# Side-chain replacements in a KaiB minibinder

The target is the circadian clock protein KaiB from Longimicrobium.

Target sequence: MHDSSGAAAPLRLRLYISGNAPNSLSAIRNLRVIAGEHLSGPYEIEVVDVVTDGVRAVHDRILVTPTLLLVDHPHVRVLGNLSDTARVLATILPHDQPHARS

Starting binder sequence: GLLEELKRALEKYVELGKRRHETVNVRGEEPSPELERELFEAKVRFSDLGQRYSDMTGSVEMVARLRAAHLAMERNEFELTKGIFN

Backbone model:
């Protein structure tokens, strides 16, 4: 197997939500649209419900939901339903790696 | 101090949450953009002060209580936000 140097790891996004709260549903929808429309490199979205997985929420020090964090840079976070596309992009685009090698 | 600021932040968050609940779920009206902005700002302030207070005290239990208050707010269960500082 011949691995290419410089291959980009996916941008790993974690969205903490609280069940079916309207802001949680909006954040899921908005994140999927923002990532699909604006990220050029590979990415992954993980949705974690703090109601069912409070241990992870405590570990990541999640106080309010929705909260988006970058798994590989967990200090990088966006609070709220992610309706402000420009603010979300300002936070996540510096970590987008659009040129994954074949 | 920081605890008193946090208590007032929660009170404001609850006040605005109740106002939004009354507007939407009781009167069947659209909340104004101003109300939505104020509520979001109150939630952010509550989160910031709550994190700072929890860091100051080193209390995992306080993080859990503040998160429970937020969840109660998301479900319009405003009475469940009382007593979290006792």
């Amino acid at each position: 197997m011949h691995d290419s140097s410089g291959a980009a790891a996916p941008l790993r996004l974690r969205l903490y939500i609280s069940g079916n709260a309207p802001n949680s549903l909006s954040a899921i929808r908005n994140l999927r649209v923002i990532a699909g429309e604006h990220l050029s490199g590979p990415y992954e979205i993980e949705v974690v419900d703090v109601v069912t997985d409070g241990v992870r929420a405590v570990h990541d020090r999640i106080l309010v939901t929705p909260t988006l964090l970058l798994v590989d840079h967990p200090h990088v976070r966006v609070l709220g339903n992610l309706s402000d596309t420009a603010r979300v992009l300002a936070t996540i685009l510096p970590h987008d790696q659009p040129h994954a090698r074949s | 101090g920081l605890l008193e600021e946090l208590k007032r932040a929660l009170e404001k968050y609850v006040e605005l949450g109740k106002r939004r609940h009354e507007t939407v779920n009781v009167r069947g009206e659209e909340p104004s953009p101003e109300l939505e902005r104020e509520l979001f700002e109150a939630k952010v302030r509550f989160s910031d002060l709550g994190q700072r207070y929890s860091d100051m005290t080193g209390s995992v239990e306080m993080v859990a209580r503040l998160r429970a208050a937020h969840l109660a707010m998301e479900r319009n269960e405003f009475e469940l936000t009382k007593g979290i500082f006792n």

All complexes here are computed models, so both structures and binding outcomes are predictions, not measurements.

## Step 1: K43→R

Problem: With K43→R, is the binder predicted to become less sticky toward KaiB?

Solution: Yes, less sticky. K43, on binder helix 2, rests against target V64. Arginine keeps the charge but yields no reliable placement, perhaps because its broad tip suits valine poorly. The starting sequence remains the working design.

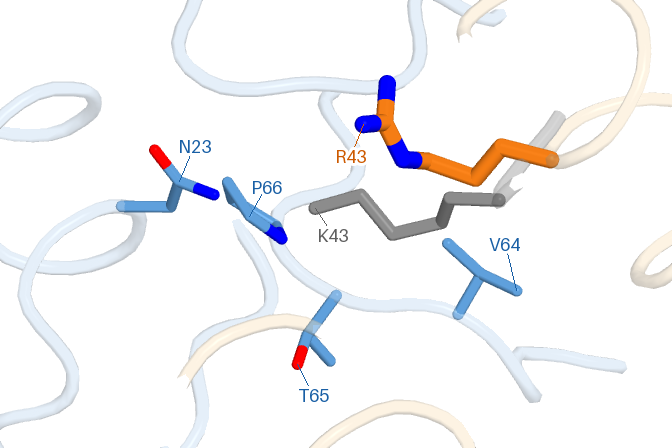
K43→R near target V64 and T65, with the old side chain gray, the new one orange and target residues blue. These views use one predicted model apiece and draw its polar contacts as dashes; the discussion ignores those that don't recur across predictions.

## Step 2: D55→A

Problem: Does D55→A improve or worsen predicted binding?

Solution: Neither; it looks neutral. D55, on binder helix 2, forms a salt bridge with target R61, which alanine only grazes. The bridge therefore seems dispensable, though the working design keeps D55.

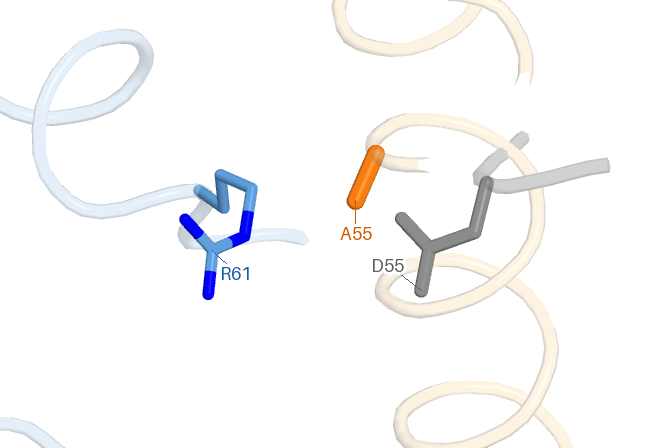
D55→A beside target R61.

## Step 3: L66→P/E74→D

Problem: Does L66→P/E74→D strengthen the binder's modelled hold?

Solution: No, predicted binding weakens. On binder helix 3, L66 lies against target L63, while E74 brushes target A21, N23 and T65. The variant's placement is uncertain. Proline may disrupt the helix, but neither replacement is tested alone.

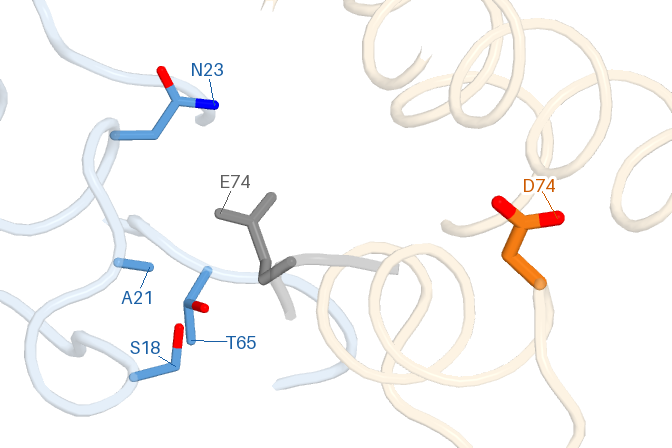
E74→D overlaid on the earlier pose, near target S18, A21, N23 and T65.

## Step 4: D55→Q

Problem: Is the binder expected to lose stickiness with D55→Q?

Solution: Yes, it is. Glutamine cannot form the salt bridge to target R61, and no dependable complex emerges. Since alanine also removes the charge and is tolerated, the contacts do not explain this loss.

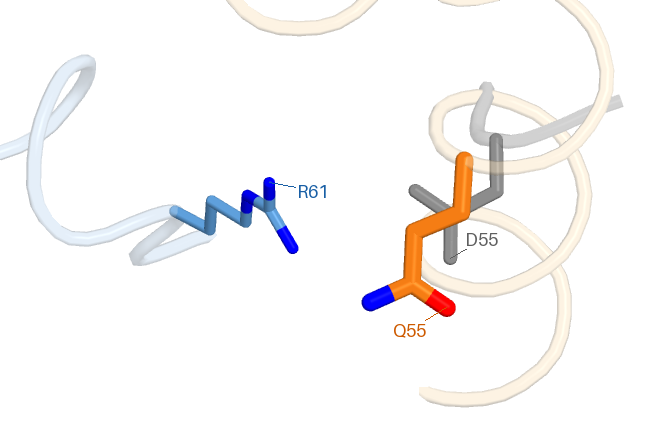
D55→Q beside target R61.

## Step 5: D55→E

Problem: Is computed binding better or worse with D55→E?

Solution: Neither; it is about the same. The longer glutamate leans on target R61 without the salt bridge, and binder V44 gains contact with target L79. These changes may offset each other. D55 stays.

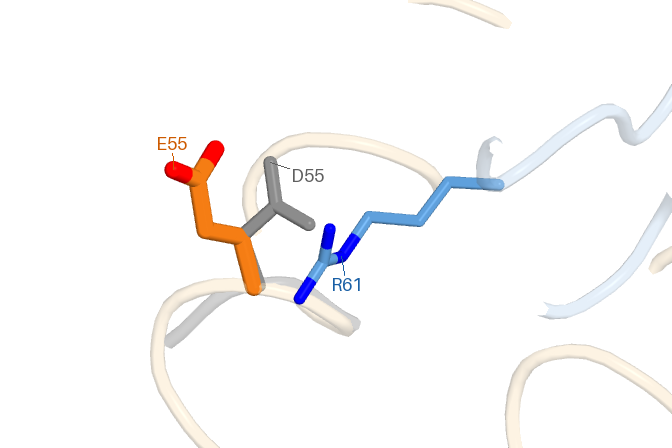
D55→E beside target R61, with the old binder overlaid on the new pose.

## Step 6: F46→M/Q51→K

Problem: Does F46→M/Q51→K tighten the predicted grip on KaiB?

Solution: No, it loosens. On binder helix 2, F46 meets target V64 and Q51 hydrogen-bonds to the backbone of target R61. The variant docks unreliably. Losing the aromatic ring or placing a positive charge near arginine could each be responsible.

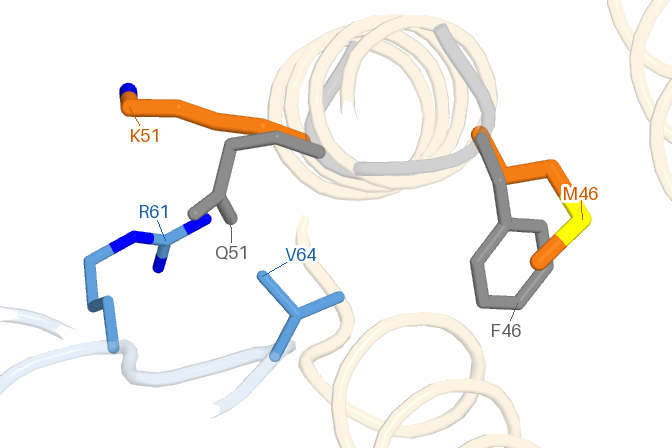
F46→M/Q51→K overlaid on the earlier pose, near target R61 and V64.

## Step 7: E74→N

Problem: Does E74→N make the modelled binder less sticky?

Solution: Yes, less sticky. Binder E74 only skims target A21, N23 and T65, yet the shorter, neutral asparagine leaves the complex uncertain. Reach may matter, although such light contacts explain little.

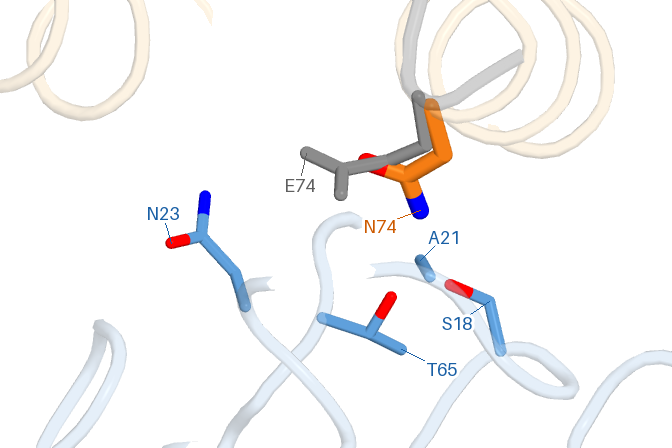
E74→N overlaid on the earlier pose, near target S18, A21, N23 and T65.

## Step 8: F46→W

Problem: Does F46→W improve or worsen predicted binding?

Solution: It worsens it. Binder F46 sits against target V64, whereas tryptophan gives no trustworthy arrangement. Both are aromatic, so the larger ring system may simply fit badly.

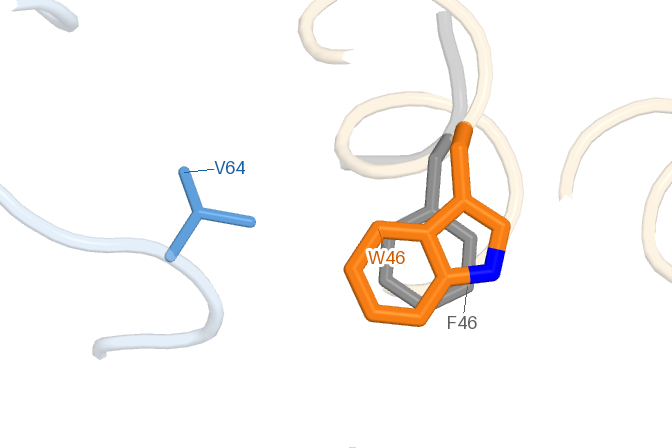
F46→W overlaid on the earlier pose, beside target V64.

## Step 9: F46→G/E74→K

Problem: Does F46→G/E74→K strengthen the computed hold?

Solution: No, predicted binding gets weaker. Glycine removes the ring that meets target V64 and may loosen the helix, while lysine reverses the charge near target T65. The placement is unreliable, and the two effects cannot be separated.

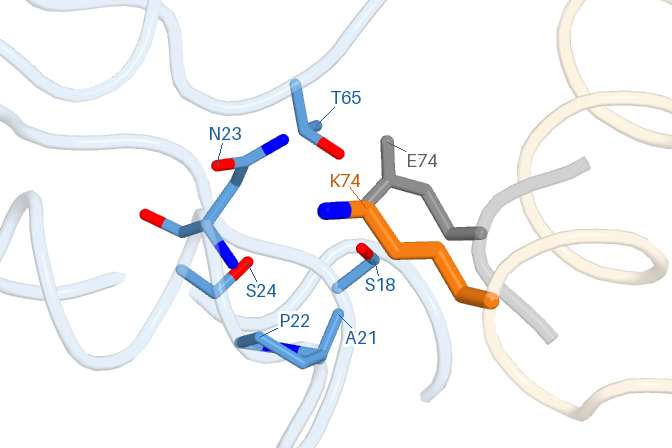
E74→K overlaid on the earlier pose, near target S18, N23 and T65.

## Step 10: E74→Y

Problem: With E74→Y, does predicted stickiness fall?

Solution: Yes, it falls. A bulky ring replaces the glutamate that brushes target A21, N23 and T65, and the binder finds no convincing position. Tyrosine may crowd these target loops.

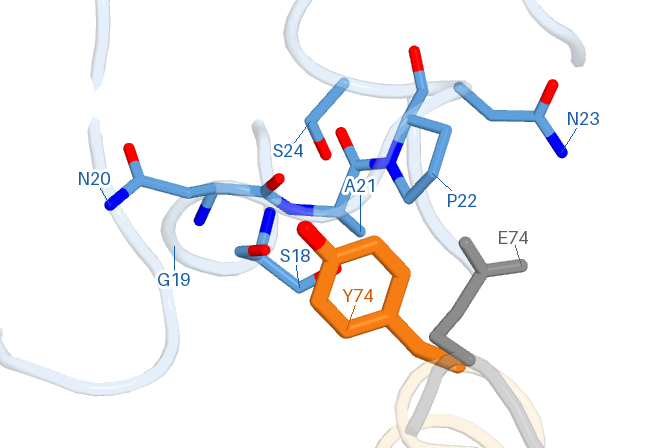
E74→Y overlaid on the earlier pose, near target residues S18 through S24.

## Step 11: K43→M/S54→V

Problem: Does K43→M/S54→V improve or worsen modelled binding?

Solution: It improves it greatly. On binder helix 2, M43 keeps lysine's contact with target V64, and V54 rests on target R61, where serine had no lasting partner. Binder E74 also gains a hydrogen bond to target S18.

Methionine plausibly avoids burying a charge, and valine may suit arginine's hydrocarbon stem, but the credit belongs to the pair. Both replacements enter the working design.

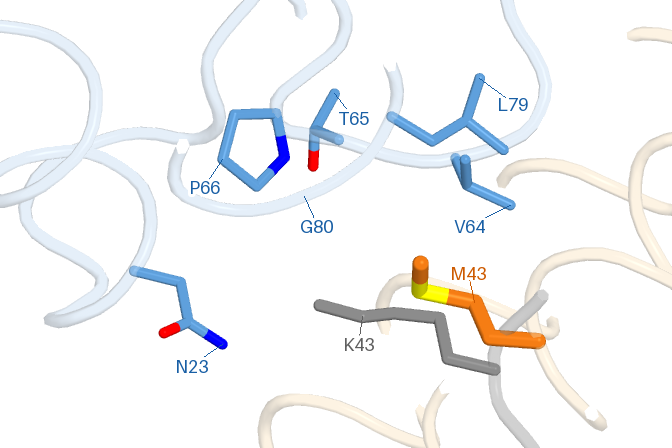
K43→M near target V64, T65, L79 and G80.

## Step 12: G50→N

Problem: Does G50→N strengthen the predicted hold?

Solution: No, it becomes far weaker. G50, on binder helix 2, lightly touches target L63. With asparagine the docking is uncertain, suggesting little room for a polar side chain beside that leucine.

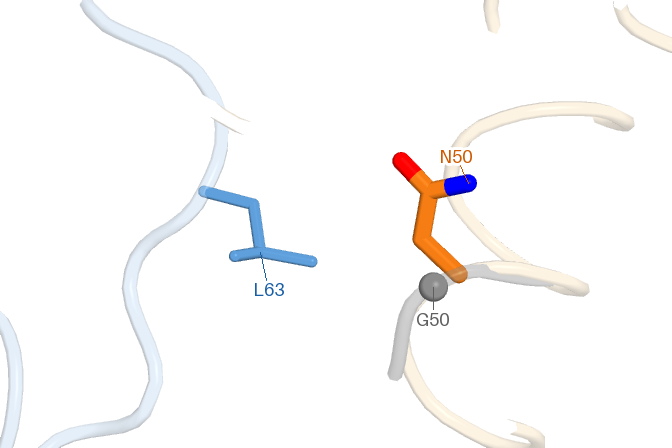
G50→N beside target L63.

## Step 13: F40→V/D55→F

Problem: Is the F40→V/D55→F variant expected to be less sticky?

Solution: Yes, much less. On binder helix 2, F40 lies against target L79 and D55 pairs with target R61. The variant has no dependable placement. Shrinking one hydrophobic side chain, adding bulk beside the arginine, or both may be responsible.

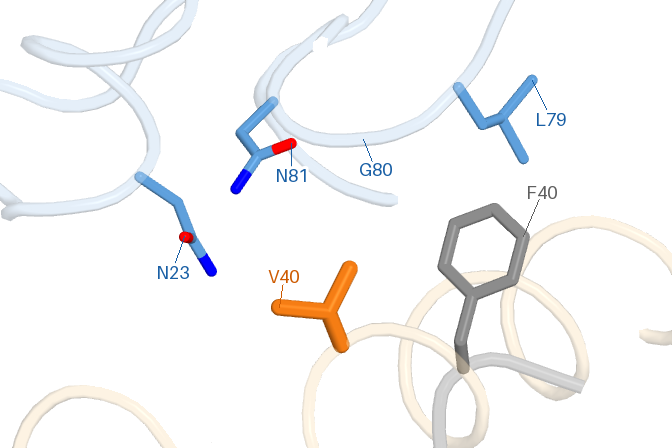
F40→V near target N23, L79, G80 and N81.

## Step 14: S47→V/Q51→E

Problem: Does S47→V/Q51→E help or hurt computed binding?

Solution: It hurts it badly. On binder helix 2, S47 fits against target V64, while Q51 contacts target R61 and L63 and hydrogen-bonds to the R61 backbone. No reliable complex results. Valine may crowd the site, and glutamate lacks glutamine's hydrogen-bond donor, but neither effect is isolated.

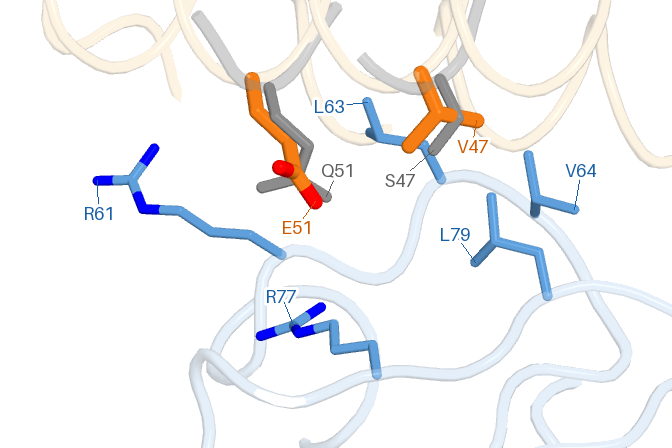
S47→V/Q51→E near target R61, L63 and V64.

## Step 15: R67→E

Problem: Does R67→E tighten the modelled grip?

Solution: No, predicted binding drops sharply. R67, on binder helix 3, lies across target V50, A57 and L63. Glutamate leaves the docking unresolved, perhaps because it brings a carboxylate against this nonpolar patch.

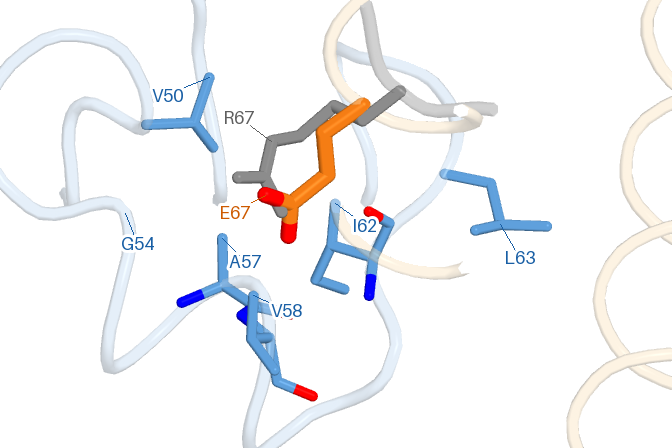
R67→E overlaid on the earlier pose, near target V50, A57 and L63.

## Step 16: S47→V/V63→W

Problem: With S47→V/V63→W, is the binder predicted to become less sticky?

Solution: Yes, far less. Binder S47 meets target V64, and V63, on binder helix 3, nestles among target V58, R61 and L63. The variant cannot be placed reliably, possibly through crowding. S47→V appears in a second large loss, but is not tested alone.

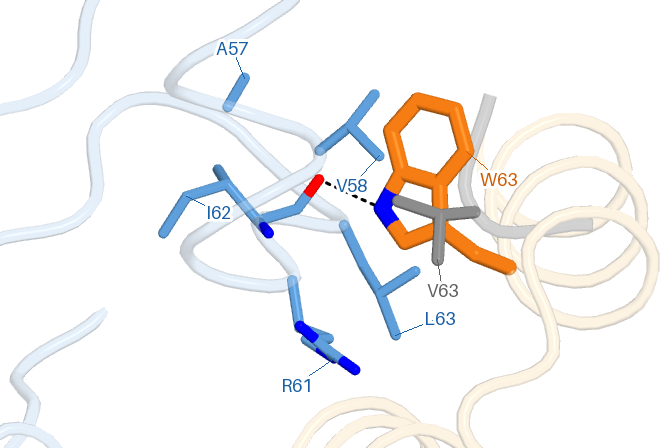
V63→W near target V58, R61 and L63.

## Step 17: I84→V

Problem: Does I84→V improve or worsen predicted binding?

Solution: It improves it. Position 84 lies in a binder loop, where neither isoleucine nor the smaller valine touches the target consistently, so the contacts do not explain the gain. The working design takes V84.

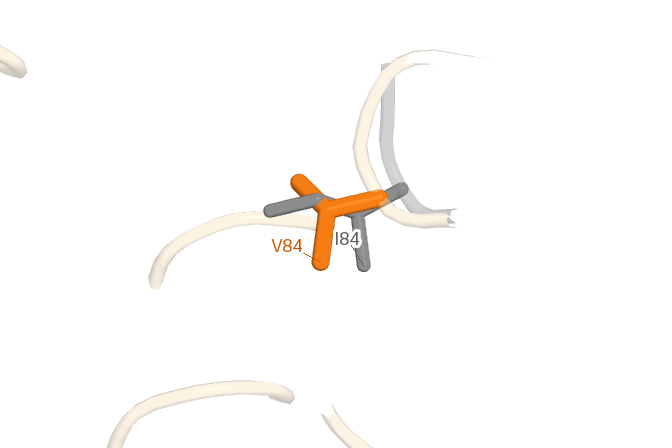
I84→V, with no target residue close enough to draw.

## Step 18: R67→L

Problem: Does R67→L strengthen the computed hold?

Solution: Yes, it strengthens predicted binding. In the working design, R67 touches target V50, A57 and L63 and hydrogen-bonds to the backbone of target I62. Leucine keeps only the L63 contact. Together with the glutamate result, this suggests that a nonpolar side chain suits the patch better than either charge. L67 is carried forward.

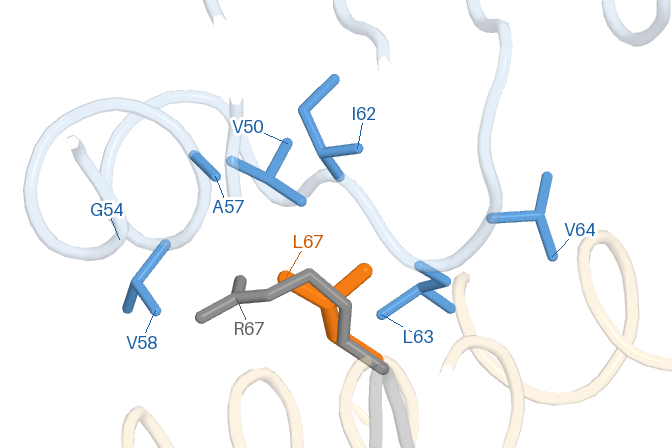
R67→L near target V50, A57, I62 and L63.

## Step 19: E74→Q

Problem: Does E74→Q make the modelled binder less sticky?

Solution: No, about equally sticky. Glutamine keeps the hydrogen bonds to target S18 and T65 and also bonds to the T65 backbone, while binder V54 loses contact with target R61. Length and polarity may matter more here than charge. The working design keeps E74.

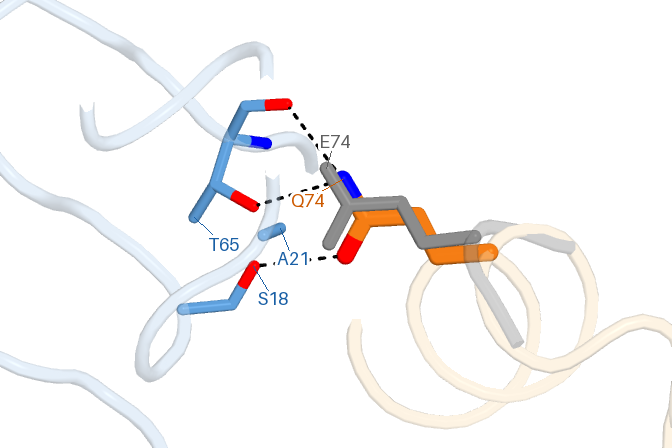
E74→Q near target S18, A21 and T65.

## The design with K43→M/S54→V/R67→L/I84→V

The best design overall is the one from step 18. It has a confidently modelled interface and is predicted to bind far better than the start.

Final sequence: GLLEELKRALEKYVELGKRRHETVNVRGEEPSPELERELFEAMVRFSDLGQRYVDMTGSVEMVARLLAAHLAMERNEFELTKGVFN

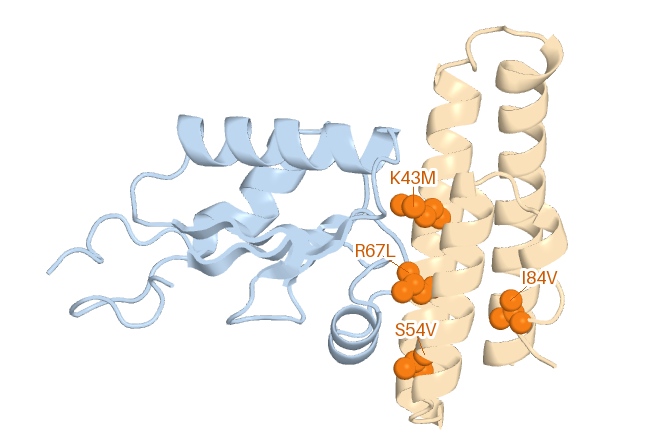
The final complex, with KaiB pale blue, the binder pale orange and side chains that differ from the start as orange spheres.

## What this target wants

The predictions favor two binder helices covering target R61 through T65 with largely nonpolar side chains. Binder M43, F46 and the small S47 meet target V64. Binder V63, L66 and L67 gather around target L63, while binder V54 rests on target R61 and binder L71 on target V50.

They also favor well-placed polar groups: binder Q51 for the backbone of target R61, H70 for target T65, and glutamate or glutamine at binder position 74 for target S18 and T65. The salt bridge from binder D55 appears optional, although glutamine there fares worse.

In the binder, the predictions argue against arginine at 43, tryptophan at 46, asparagine in place of G50, glutamate at 67, and asparagine or tyrosine at 74. Proline at 66, a smaller residue at 40, charge at 51 and added bulk at 47, 55 or 63 also look unfavorable, though that evidence comes only from paired replacements.